Q: The target is a DUF86 domain-containing protein from Rhizobiaceae, with this sequence: MKERRAIDYLNDMQKAASQALSFIGGLDEAAFAEDQLTFKAVAFCHFTIGAAASRLLVSHPEFATEHPNLPWARICGTGNRILDDVFDLDPSEIWEATYRTLPELLREIDAVRYWHAQGE

The starting minibinder is: STPLDEFAALLARESDDPQRQQLRGHAIAFWNLLRYKQAVAAANDDGGGDPEEDRKAIYRYYDDSKARYVQ

Structure prediction before any mutation:
């Protein structure tokens, strides 16, 4: 059991994205920027998503080509920025990544799951 | 104060709110990742580090921290 399946990485991404959206539920951007605990927790979710996406593409190199509607560049880029620039993270940037990109990611993961269920 | 000192103070604050407790687990995992990354950078300050091995070590630490504090 050395290799994880692509769907296992997608499950990790979906769980982390859903959790990040739950954490910002009921907040606006200003409230988020002032809530250091929530900001850090959401940042960890984005790191988790980026790590899972990167590992997925290493293990299954064709997956991005097969599913080009997933926002690979954005989610991997956000994860890498968090790793590289953790003390310079802009709350507005993390808010936009959460509020705008993560709903898109979840919709596209759902589409992959539907496709997977039809073809398996 | 440093960003890590400020974050440590946030973690020291107690909360009875179950939703905030879930947040704390994620925040603790992130804080541990930050501290470890800083420790790796400090250890390599003399130019002896291997960036690829450092990155692998950071991701191993991330996996351990997530498993311990995030459910």
């Amino acid at each position: 059991m050395k290799e994880r399946r692509a769907i296992d990485y997608l499950n990790d991404m979906q769980k982390a994205a859903s959790q990040a959206l739950s954490f910002i539920g009921g907040l606006d951007e200003a409230a988020f920027a002032e809530d250091q605990l929530t900001f850090k927790a959401v940042a960890f979710c984005h790191f988790t998503i980026g790590a899972a996406a990167s590992r997925l593409l290493v293990s299954h190199p064709e997956f991005a080509t097969e599913h080009p509607n997933l926002p690979w560049a954005r989610i991997c880029g956000t994860g890498n920025r968090i790793l590289d620039d953790v003390f310079d993270l802009d709350p507005s940037e993390i808010w936009e990544a959460t509020y705008r990109t993560l709903p898109e990611l979840l919709r596209e993961i759902d589409a992959v799951r539907y496709w997977h269920a039809q073809g398996e | 104060s440093t960003p890590l000192d400020e974050f440590a103070a946030l973690l020291a604050r107690e909360s009875d709110d179950p939703q905030r407790q879930q947040l704390r687990g994620h925040a603790i995992a992130f804080w541990n990742l930050l501290r470890y990354k800083q420790a790796v950078a400090a250890a390599n300050d003399d130019g002896g580090g291997d960036p690829e091995e450092d990155r692998k070590a950071i991701y191993r630490y991330y996996d351990d921290s997530k498993a311990r504090y995030v459910q």

Where do they meet?

A: The structures and binding outcomes here are computed predictions, not measurements. The site is mostly helical, with a nonpolar stretch formed by target F23, L37, F44, F47 and L83, plus loop residues V86 and F87. Binder helix 2 lies along it. Helix 1 reaches target Q36, K40 and F87, while helix 3 meets target F44, F47 and R55.

Q: What does K37M do to the binder?

A: It scores level with the start, which remains the working design. On helix 2, K37 rests against target L83 and hydrogen-bonds to its backbone. Methionine keeps only the packing, so that bond seems dispensable, though shifts elsewhere may compensate.

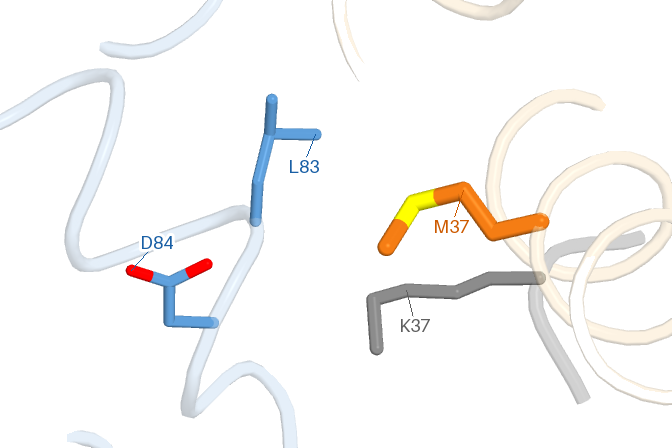
K37M beside target L83 and D84, with the old side chain gray, the new one orange and target residues blue. Each close-up shows one of several predicted models, with close polar atoms joined by dashes; a bond that most other predictions lack is treated as absent in the text.

Q: And Q22W, on the same helix?

A: It scores far below the start. Q22 hydrogen-bonds to target Q19 and touches target F23, whereas the mutant cannot be placed reliably. Tryptophan may be too bulky here.

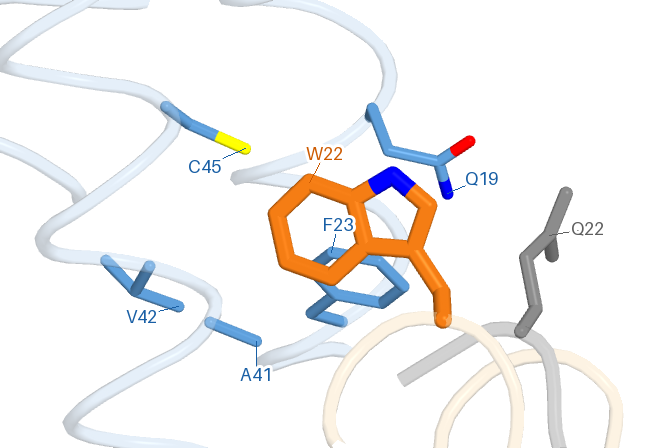
Q22W overlaid on the earlier pose, near target Q19, F23 and A41.

Q: What about A29V?

A: This edit is predicted to boost binding and joins the working design. Both side chains meet target F44 from the middle of helix 2, but valine's two extra carbons plausibly cover the ring better. Binder H26 now reaches that ring too.

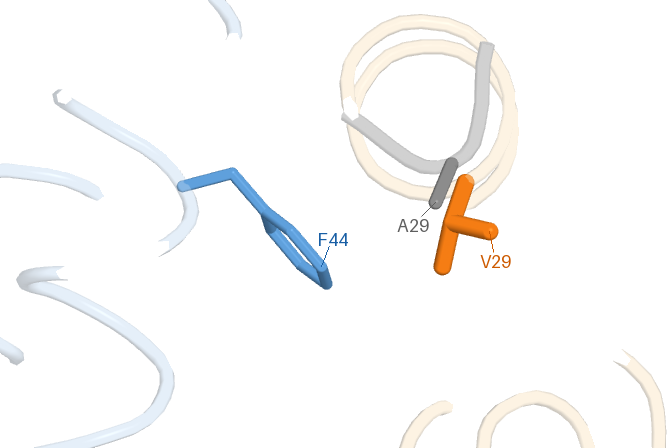
A29V beside target F44.

Q: How does L10R fare on helix 1?

A: It scores far below the working design. L10 lies against target Q36 and L37, while arginine finds no lasting partner, and binder P3, L4 and F7 also lose contacts. The leucine probably helps seat this helix.

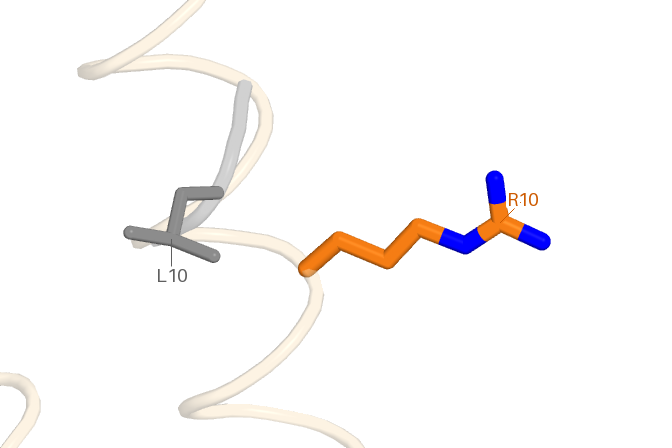
L10R, with the old binder overlaid on the new pose.

Q: Suppose Q22I, W31Y and D63N come together?

A: That mutant scores above the working design and replaces it. I22 keeps glutamine's contact with target F23, and neither residue at binder position 31 steadily touches the target. On helix 3, N63 trades a salt bridge with target R55 for a hydrogen bond and packing. These contacts don't clearly explain the gain, and no single edit can be credited.

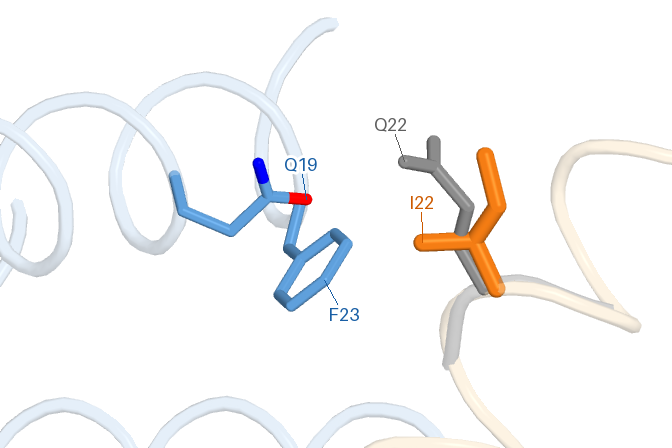
Q22I beside target Q19 and F23.

Q: What comes of I22W, L33Q and N63Q?

A: They are predicted to diminish binding sharply, leaving no dependable pose. Beforehand, I22 touches target F23, L33 on helix 2 meets target F47 and L83, and N63 bonds to target R55. Tryptophan is suspect from its earlier showing, and a polar glutamine may also suit L33's greasy surroundings poorly.

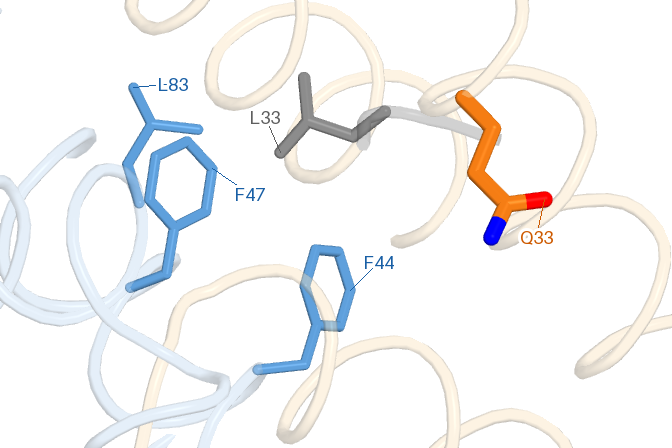
L33Q overlaid on the earlier pose, near target F44, F47 and L83.

Q: And L23E, R24L and A27F, all on helix 2?

A: The mutant scores far below the working design and docks differently. L23 normally nestles among target F23, L37, T38 and A41, R24 touches target L37, and A27 grazes target L37 and K40. Now E23 pairs with target K40, and all three new residues reach target V86. A charge in a nonpolar patch, or a ring in alanine's small space, could force that move.

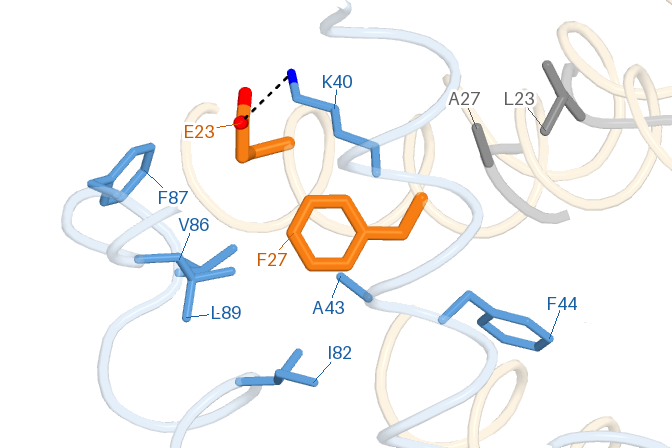
A27F and L23E among target K40, I82, V86 and F87.

Q: How about F7W, A27Y and Y59H?

A: Together they are predicted to diminish binding greatly. W7 keeps phenylalanine's contacts with target K40 and F87 and adds V86. Y27 presses on target L37 and K40, which alanine only brushes. On helix 3, H59 retains tyrosine's partners except target L83. Binder L10 and R24 both lose target L37, suggesting that the added bulk disturbs neighbouring packing.

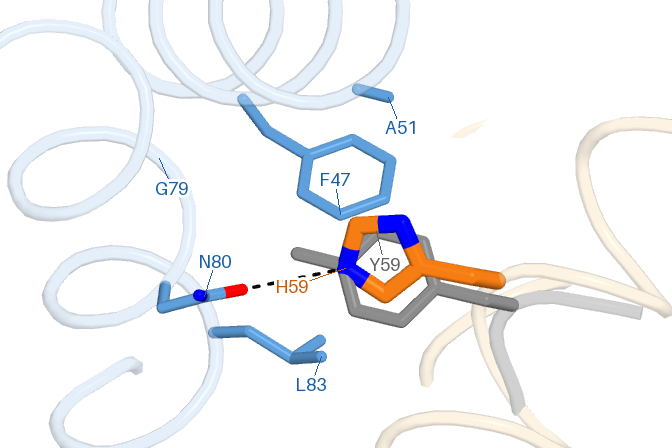
Y59H near target F47, A51, N80 and L83.

Q: What happens with H26M, F30T and Y62N?

A: This mutant scores far below the working design, and its placement is uncertain. H26 and F30 on helix 2 and Y62 on helix 3 ordinarily surround target F44. Removing all three rings probably strips much of the central packing, though their shares can't be separated.

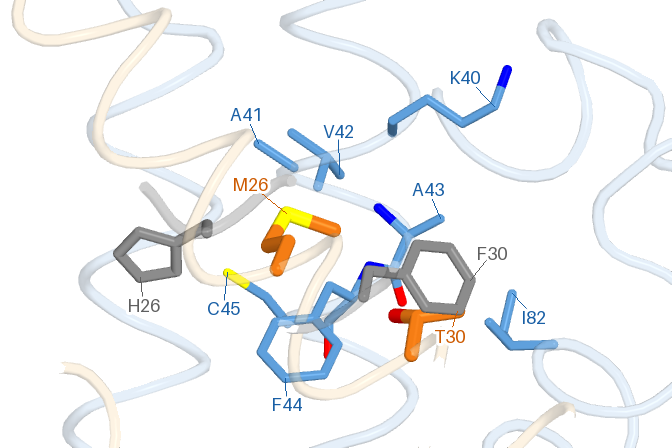
H26M and F30T overlaid on the earlier pose, near target A41, F44 and I82.

Q: And F30E, L33F and R55T in the binder?

A: They are predicted to diminish binding severely, and no trustworthy arrangement emerges. F30 normally meets target F44, I82 and V86, where burying a glutamate should be costly. A ring replacing L33 might crowd target F47 and L83, and threonine cannot reproduce binder R55's salt bridge with target D84.

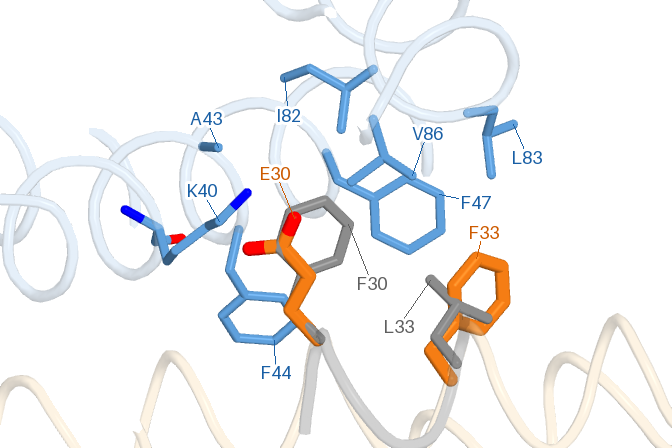
F30E and L33F with target F44, F47, I82, L83 and V86.

Q: What about I22Q, I58F and N63D?

A: The combination is predicted to boost binding and becomes the working design. Two edits restore starting residues: Q22 still touches target F23, and D63 regains its salt bridge with target R55. On helix 3, I58 reaches only target L83, whereas F58 spans target F47 and L83. Binder F30 and L34 also gain L83. Fuller nonpolar packing and charge pairing may both help, but neither is isolated.

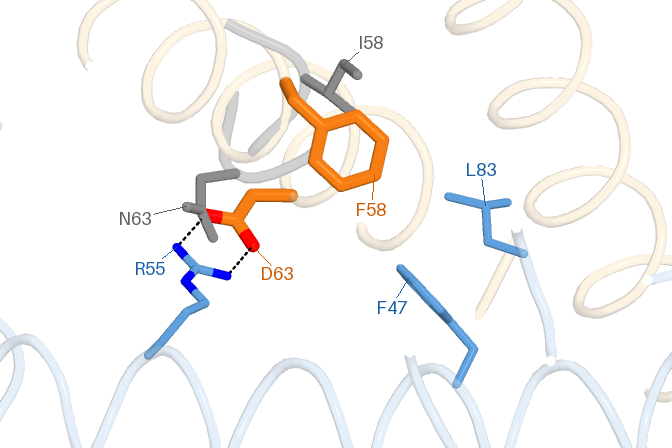
I58F and N63D near target F47, R55 and L83, with the old binder overlaid on the new pose.

Q: What does F7Q do alone?

A: It scores below the working design. Glutamine keeps F7's contact with target K40 but loses target F87, which suggests that packing between the two aromatic rings is useful.

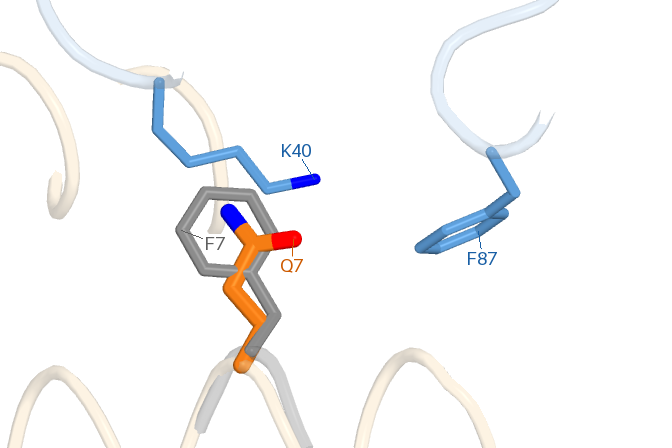
F7Q beside target K40 and F87.

Q: How do F30H, L34E and K37R fare?

A: Their mutant scores far below the working design. H30 holds target K40 and F44 but gives up I82, L83 and V86. On the same helix, E34 leaves target L83 and pairs with target K40, while R37 trades the salt bridge to target D84 for a bond to L83's backbone. The new polar links apparently cannot replace the lost packing.

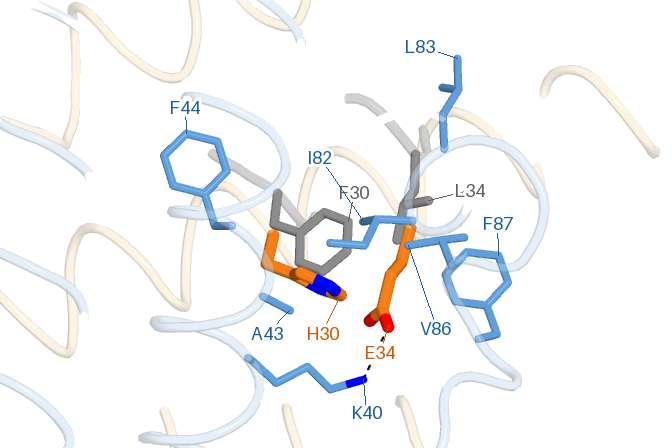
F30H and L34E among target K40, F44, L83 and V86.

Q: And F7Y, R20Q and D63P?

A: These are predicted to diminish binding steeply, with no reliable docking. R20 on helix 2 and D63 normally form salt bridges with target D35 and R55, which neutral replacements cannot make. Proline may also distort helix 3, and tyrosine adds a hydroxyl to the ring that meets target K40 and F87. Any of these could contribute.

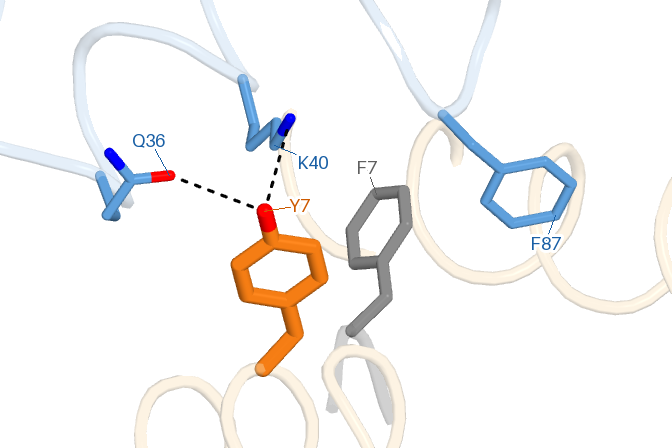
F7Y with target Q36, K40 and F87.

Q: What if F7Y comes with A27R and L33R?

A: That also scores far below the working design, with its pose unresolved. A27 sits lightly against target L37, K40 and A41, and L33 covers target F47. Long, positive arginines probably fit poorly beside that lysine and those nonpolar residues. The effect of tyrosine itself remains unknown.

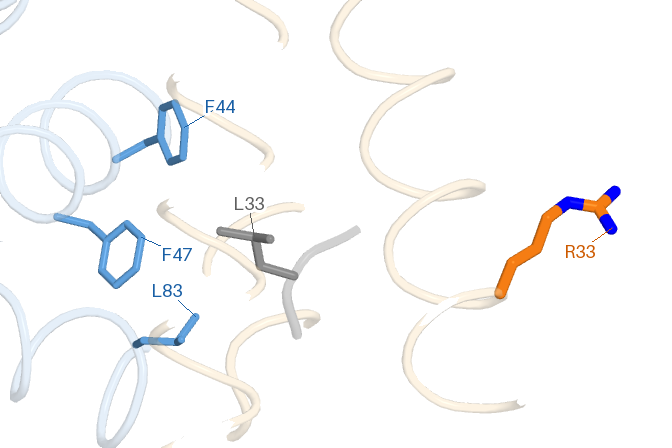
L33R overlaid on the earlier pose, near target F44, F47 and L83.

Q: How about F7A, L11Y and L23Y?

A: They are predicted to diminish binding greatly. Alanine loses F7's hold on target K40 and F87. On helix 1, Y11 leans on target Q36 and L37, where leucine only skims L37, but binder L10 loses both. Y23 keeps leucine's partners and adds a hydrogen bond to the backbone of target F23. Disruption along helix 1 may outweigh the additions.

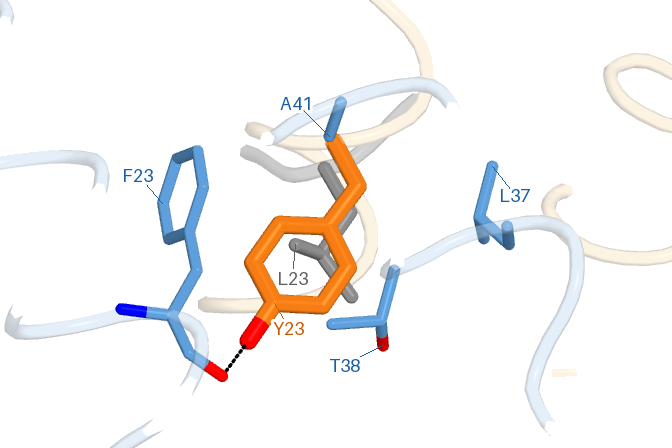
L23Y among target F23, L37, T38 and A41.

Q: Which design comes out best overall?

A: The working design carrying A29V, W31Y and I58F, which scores far above the start and has a confidently predicted interface: STPLDEFAALLARESDDPQRQQLRGHAIVFYNLLRYKQAVAAANDDGGGDPEEDRKAFYRYYDDSKARYVQ

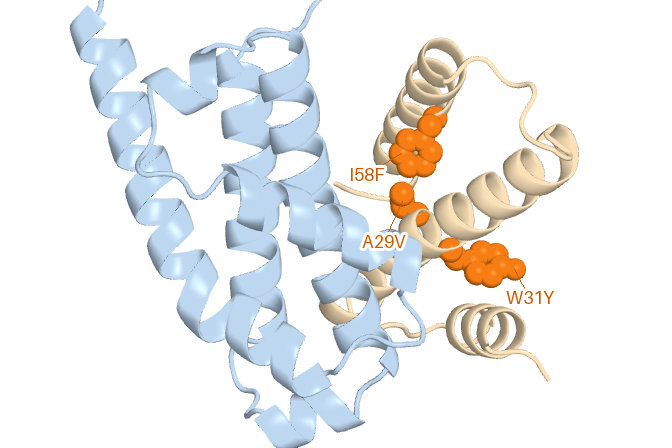
The whole final complex, with the target pale blue, the binder pale orange and side chains that differ from the start as orange spheres.

Q: So what does this target want from a binder?

A: The predictions favor close nonpolar packing over target F44, F47, L83 and V86. The binder supplies it with rings at H26, F30, F58 and Y62 and aliphatic side chains at V29, L33 and L34. Binder L10 and L23 cover the patch around target L37, and F7 meets target F87. Single edits support valine at 29, leucine at 10 and phenylalanine at 7; the other preferences here rest on contacts and combined edits.

Around that core, the favored design pairs binder R20, K37 and D63 with target D35, D84 and R55, although methionine at 37 is tolerated in the starting design. The predictions argue against tryptophan at binder position 22 and arginine at 10. With less certainty about each edit, they also disfavor bulk at 27, proline at 63, and polar or charged replacements at 23, 30, 33 and 34, even when these add a hydrogen bond or salt bridge.